# Substitutions in a nanobody against a phage head completion protein

The target is a phage head completion protein from the Rhizobium/Agrobacterium group, possibly a single domain of it. The site lies mostly on β-strands, with an adjoining loop, and mixes hydrophobic and charged side chains. All structures and outcomes here are computed rather than measured, so real binding may differ.

Target sequence: MIDAGSLKERVALDKRARVSDGAGNYRSDFVEQFQRRAAFIYAGGSEAVVAERLQGRAILKVRLRKDVLSKTIGTDWQLRDVRRGTVYAIREADVVTDPLCVFLTVISGVAS

Starting nanobody, 124 residues: DVQLVESGGGLVHPGGSLRLSCAASGRTLSTITMGWFRQAPGKDREFVAAIRWSGGSTYYADSVQGRFTISRDNDKNSVYLQMNSLKPEDTAVYYCAASTLYYFTISPEGYDYWGRGTQVTVSS

Numbering is sequential along each chain, not by an antibody scheme.

In the starting model, binder CDR2 makes a backbone hydrogen bond from T58 to target S20 and rests Y59 against target A17 and V31. In binder CDR3, F104 covers target V19 and V31, and I106 lies against target Q33. The backbones of F104 and I106 pair with that of target E32, which also hydrogen-bonds to binder T105. Each step modifies the working design, meaning the best binder so far.

## 1. Y59F/T105Y

For the Y59F/T105Y variant, predicted binding deteriorates sharply. The model no longer places the binder with confidence. Binder position 59 keeps its ring but loses its hydroxyl, while a bulky ring replaces the threonine that bonds to target E32. Crowding there is plausible, but the effects cannot be separated. The starting sequence remains the working design.

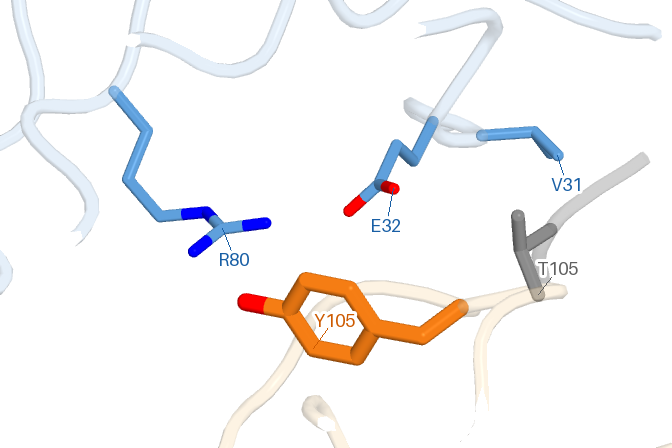
T105Y near target V31, E32 and R80, with the old side chain gray, the new one orange and target residues blue. Each close-up shows one of several predicted models, with close polar atoms joined by dashes; a bond that most other predictions lack is treated as absent in the text.

## 2. I106H

The I106H variant is predicted to bind far less tightly than the working design. Isoleucine offers a nonpolar surface to target Q33, beside the backbone pairing with E32. With histidine no reliable pose emerges, perhaps because a flat, polar ring fits this space poorly. I106 stays.

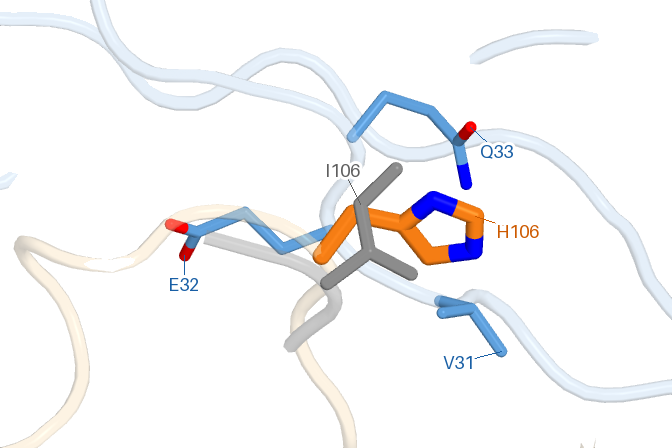
I106H beside target V31, E32 and Q33.

## 3. G55N/Y59D

With G55N/Y59D, expected binding moves steeply downward. Binder G55 only grazes the target loop at D21 and G22, and asparagine adds bulk there. Aspartate replaces the ring over target A17 and V31 with a short, charged group that is costly to bury. Either could explain the uncertain placement, and both are dropped.

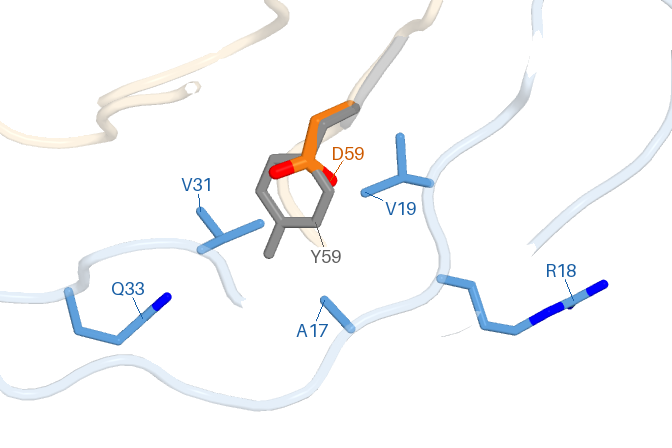
Y59D, laid onto the earlier design's pose, with target A17, R18, V19, V31 and Q33.

## 4. T105V

If T105V is built into this binder, the target is expected to find it a looser partner. Valine has nearly the shape of threonine but lacks the hydroxyl for a hydrogen bond to target E32. The pose becomes uncertain, suggesting that this polar group matters. T105 stays.

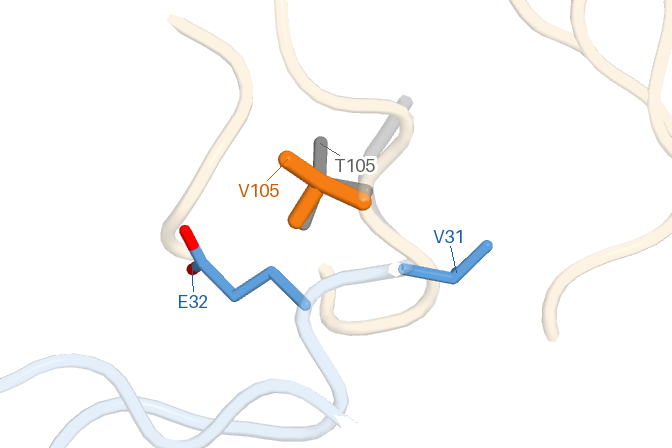
T105V beside target V31 and E32.

## 5. S107K

For S107K, modelled binding falls a long way. Binder S107, in CDR3, only brushes target E32. Lysine might seem a good match for that acid, yet the model finds no dependable arrangement of the complex. The light original contact does not explain so large a loss, and serine is retained.

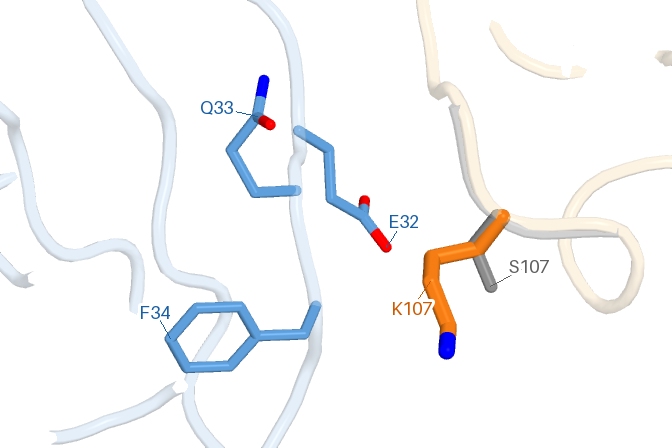
S107K near target E32, Q33 and F34.

## 6. S57N/Y59T

The S57N/Y59T variant is computed to bind much more weakly than the working design. Binder S57 skims target V19 through G22, where asparagine needs more room. Threonine at binder position 59 probably cannot span target A17 and V31 as tyrosine does. The pose is unresolved, neither substitution is isolated, and both are discarded.

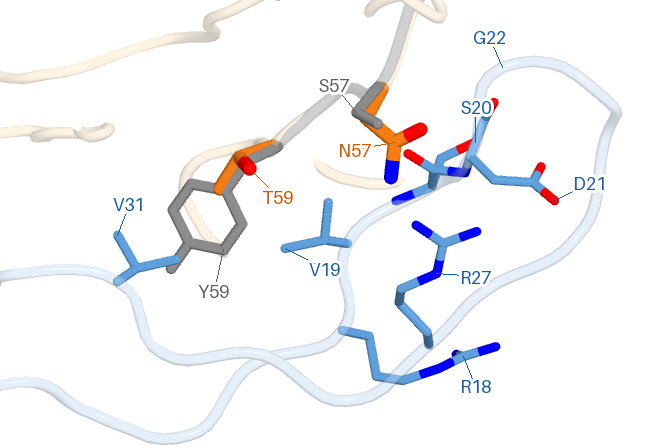
S57N/Y59T, laid onto the earlier design's pose, with target R18 through G22, R27 and V31.

## 7. Y59R/F104D

For Y59R/F104D, the predicted direction of binding is strongly downward. The binder rings being replaced together cover the hydrophobic patch of target A17, V19 and V31. Charged groups are poor partners for such a surface, which may be why no credible pose remains. Both aromatics are kept.

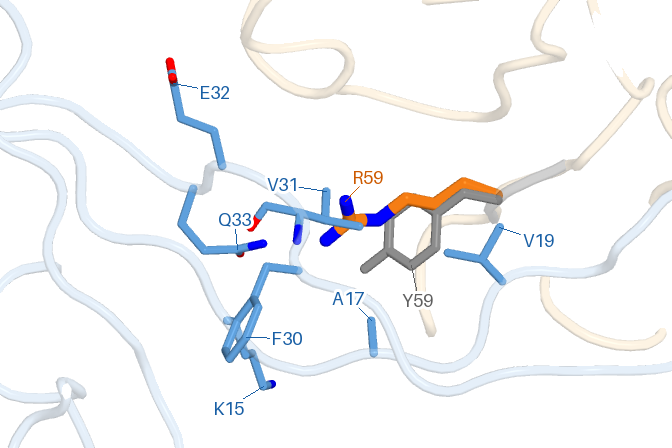
Y59R, laid onto the earlier design's pose, with target residues including A17, V19, V31 and E32.

## 8. F104R

With F104R alone, the binder is predicted to become a far looser partner. Phenylalanine lies over target V19 and V31 while its backbone bonds to E32. Arginine could in principle keep that backbone bond, but the model cannot settle on a placement. The fit of the phenyl ring appears important, and F104 stays.

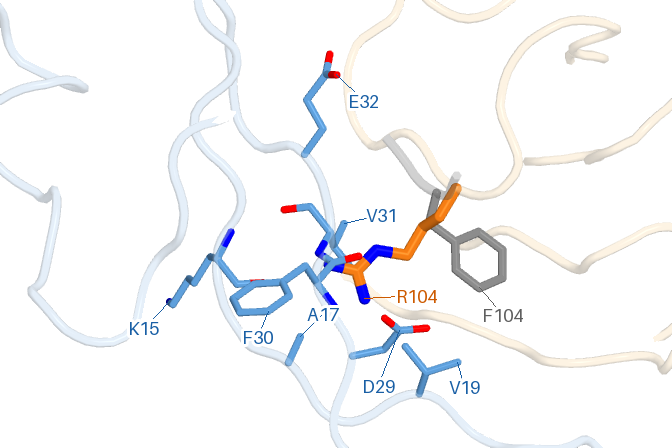
F104R, laid onto the earlier design's pose, with target residues including V19, D29, V31 and E32.

## 9. I106W

For the I106W variant, computed binding deteriorates severely. Tryptophan is largely hydrophobic but much wider than the isoleucine next to target Q33, and no trustworthy pose results. Together with I106H, this suggests that rings suit the position poorly. The working design is still the starting sequence.

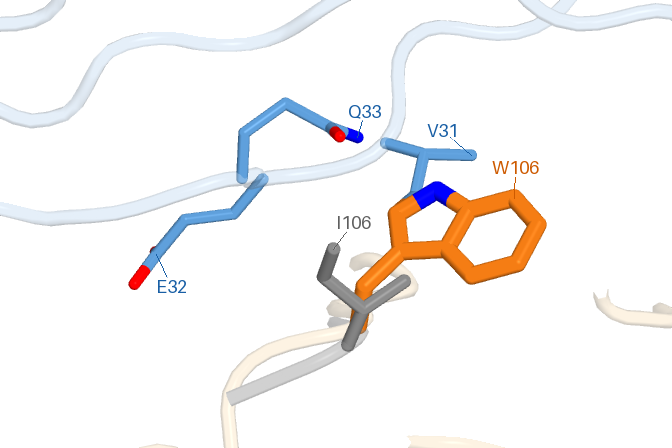
I106W beside target V31, E32 and Q33.

## 10. T58A

The T58A variant is predicted to bind more tightly than the working design. This CDR2 residue bonds to target S20 backbone to backbone, both before and after, so the threonine side chain is dispensable for that link. A smaller residue may let the chains settle together more easily, though the contacts show no cause. T58A is carried forward.

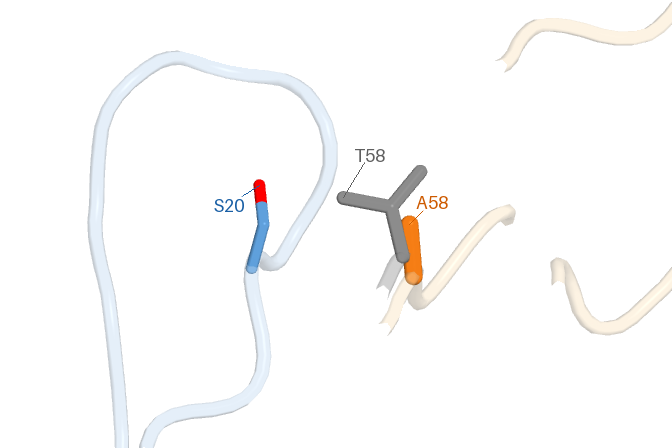
T58A beside target S20.

## 11. Y103G

Y103G sends expected binding downward. In the working design, Y103 of CDR3 leans against target E32 and R80, whereas glycine makes no lasting contact. Losing that surface probably accounts for the decline, and glycine may also loosen the loop. Y103 is retained.

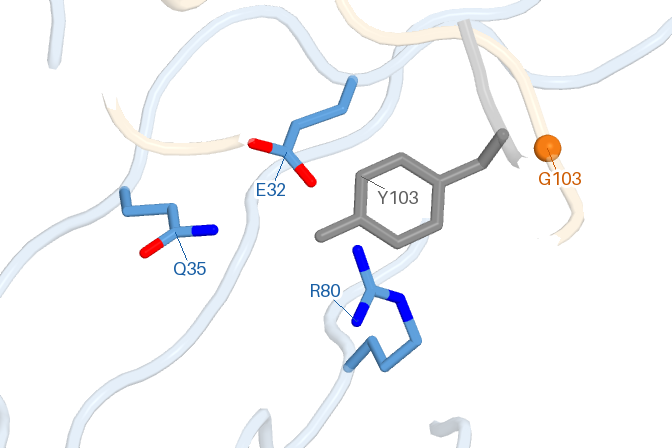
Y103G near target E32, Q35 and R80.

## 12. T105S

If T105S is introduced, the target is expected to find the binder a tighter partner. Serine preserves the hydrogen bond and close contact with target E32. Elsewhere, binder R52 gains a salt bridge to target D29, binder Y59 reaches target R18, and binder E109 meets target Q35.

Read alongside T105V, this suggests that the hydroxyl is useful while threonine's methyl group hinders seating. T105S joins T58A in the working design.

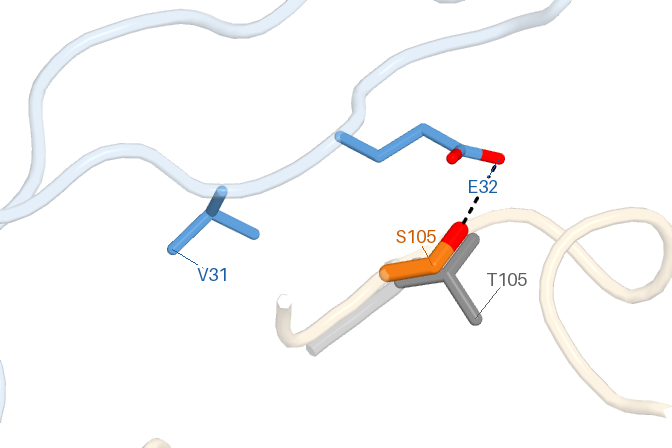
T105S beside target V31 and E32.

## 13. Y59H/S107D

For Y59H/S107D, predicted binding weakens. Binder Y59 spans target A17, R18, V19 and V31; histidine keeps only the V31 packing and adds a hydrogen bond to the R18 backbone. Binder D107 settles against target F34, while binder E109 loses target Q35. Reduced hydrophobic coverage may outweigh the new contacts, but either substitution could be responsible. Neither is kept.

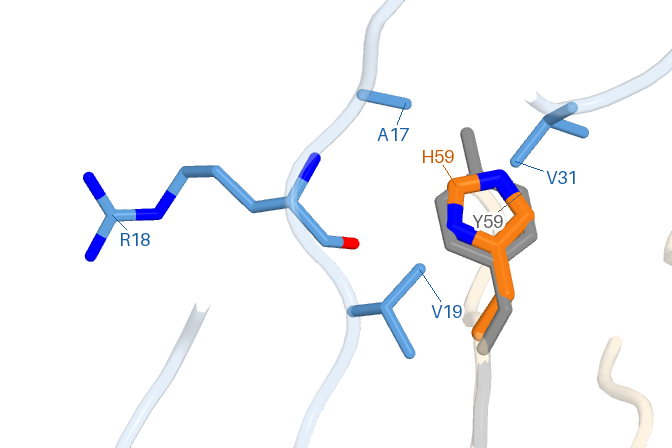
Y59H with target A17, R18, V19 and V31.

## 14. F104W

The F104W variant is modelled as binding far less tightly than the working design. Tryptophan retains the contacts with target V19, V31 and E32, and also touches and hydrogen-bonds to D29. However, binder Y59 loses target R18, and binder framework residue Q65 loses a hydrogen bond to target Y26. The larger ring may shift the whole binder, so that a local gain costs more elsewhere. F104 stays.

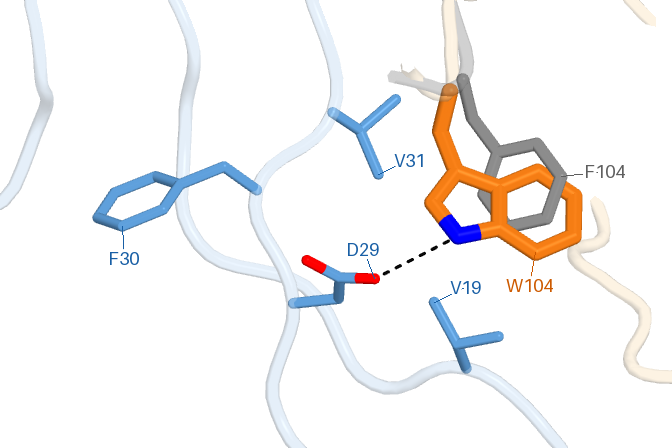
F104W with target V19, D29, F30 and V31.

## 15. T33I/L101I

With T33I/L101I, predicted binding moves upward. Binder position 33, in CDR1, has no persistent target contact in either form. In CDR3, L101 lightly touches target R80, and isoleucine also grazes E32. The clearer gains are next door: binder Y102 hydrogen-bonds to target D29, and binder Y103 meets target F30 and hydrogen-bonds to Q78.

The β-branched side chains may reshape or brace CDR3, although neither can be credited alone. Both are carried forward.

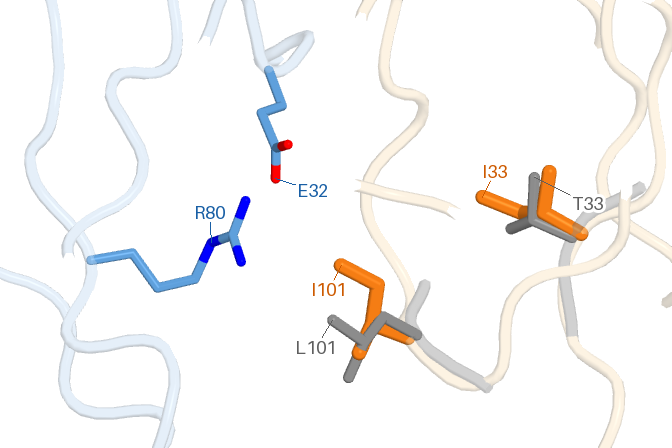
T33I/L101I with target E32 and R80.

## 16. S107R

Given S107R, the binder is expected to be a looser partner. Where serine makes only glancing contact, arginine forms a salt bridge with target E32 and lies along Q33, F34 and Q35. Meanwhile, binder Y59, Y102 and E109 lose their respective contacts with target R18, D29 and Q35. As with lysine, a long basic side chain seems to disturb the wider interface. S107 is retained.

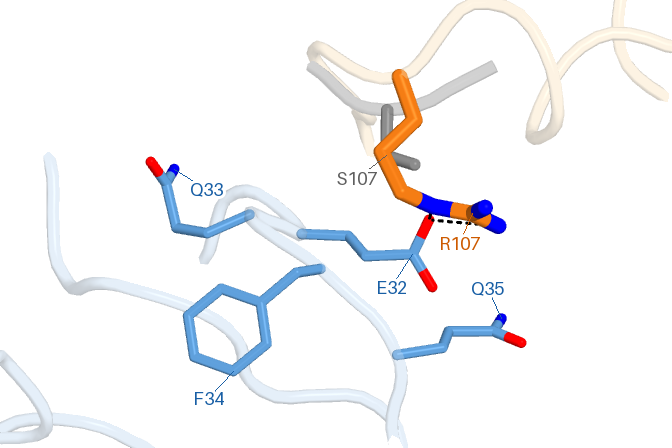
S107R with target E32, Q33, F34 and Q35.

## 17. I101V

For I101V, computed binding is essentially unchanged. Valine still grazes target R80 and gives up only a faint contact with E32. Isoleucine's extra carbon therefore seems to contribute little at this edge of the interface. The working design keeps I101.

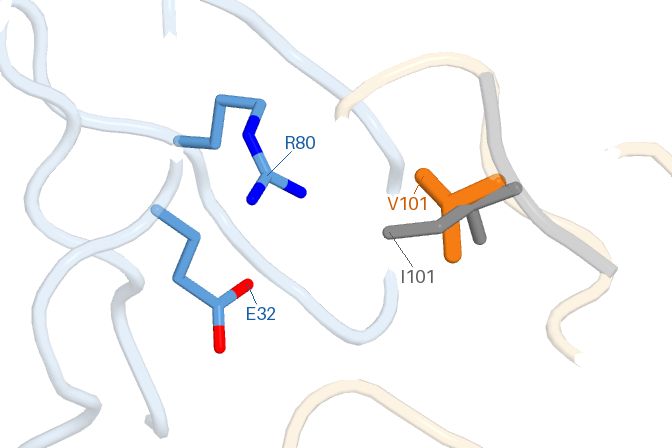
I101V near target E32 and R80.

## 18. I106L

The I106L variant is predicted to bind about as tightly as the working design. Leucine keeps the backbone bond to target E32 and shifts its packing from Q33 to V31, while binder Y102 gains packing against target D29. An aliphatic residue of equal size appears acceptable where rings are not. With no clear gain, I106 stays.

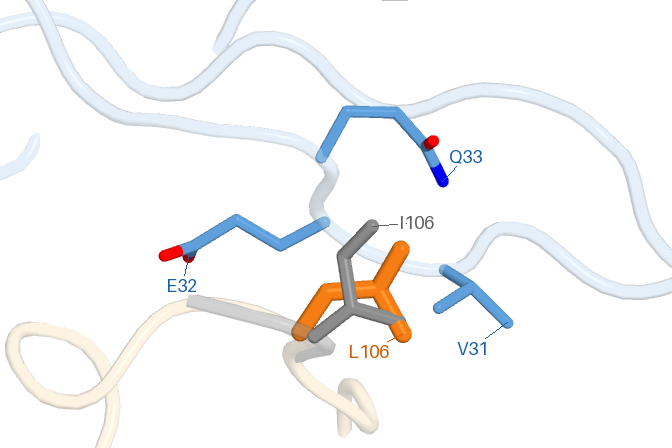
I106L beside target V31, E32 and Q33.

## The final design and what the target wants

The best design overall is T33I/T58A/L101I/T105S. Its interface is modelled with confidence, and its predicted binding is far better than that of the starting nanobody.

Final sequence: DVQLVESGGGLVHPGGSLRLSCAASGRTLSTIIMGWFRQAPGKDREFVAAIRWSGGSAYYADSVQGRFTISRDNDKNSVYLQMNSLKPEDTAVYYCAASTIYYFSISPEGYDYWGRGTQVTVSS

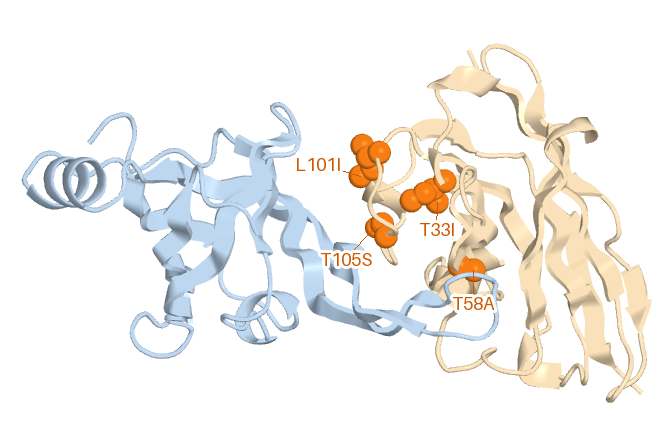
The whole final complex, with the target pale blue, the binder pale orange and side chains that differ from the start as orange spheres.

The predictions favor a binder that pairs its backbone with the target's strands, through position 58 to target S20 and positions 104 and 106 to target E32. Beside these bonds, binder Y59 and F104 cover the hydrophobic patch of target A17, V19 and V31. Phenylalanine is preferred at 104 over both arginine and tryptophan. Every variant lacking Y59 fares worse, though each also carries another substitution.

Around this core, the favored binder side chains are alanine at 58, a small hydroxyl-bearing serine at 105, isoleucine or leucine at 106, and serine at 107. Isoleucines at 33 and 101 help as a pair, apparently indirectly, and valine serves about as well at 101. Binder Y103 is worth keeping against target F30, Q78 and R80. Further polar contacts, not tested directly, link binder R52 and Y102 to target D29, binder Q65 to target Y26, and binder E109 to target R10 and Q35.

The predictions argue against charge over the hydrophobic patch, rings at binder position 106, loss of the hydroxyl at 105, and long basic residues at 107. They favor side chains that preserve the fit of the whole interface over larger ones that add local contacts at its expense.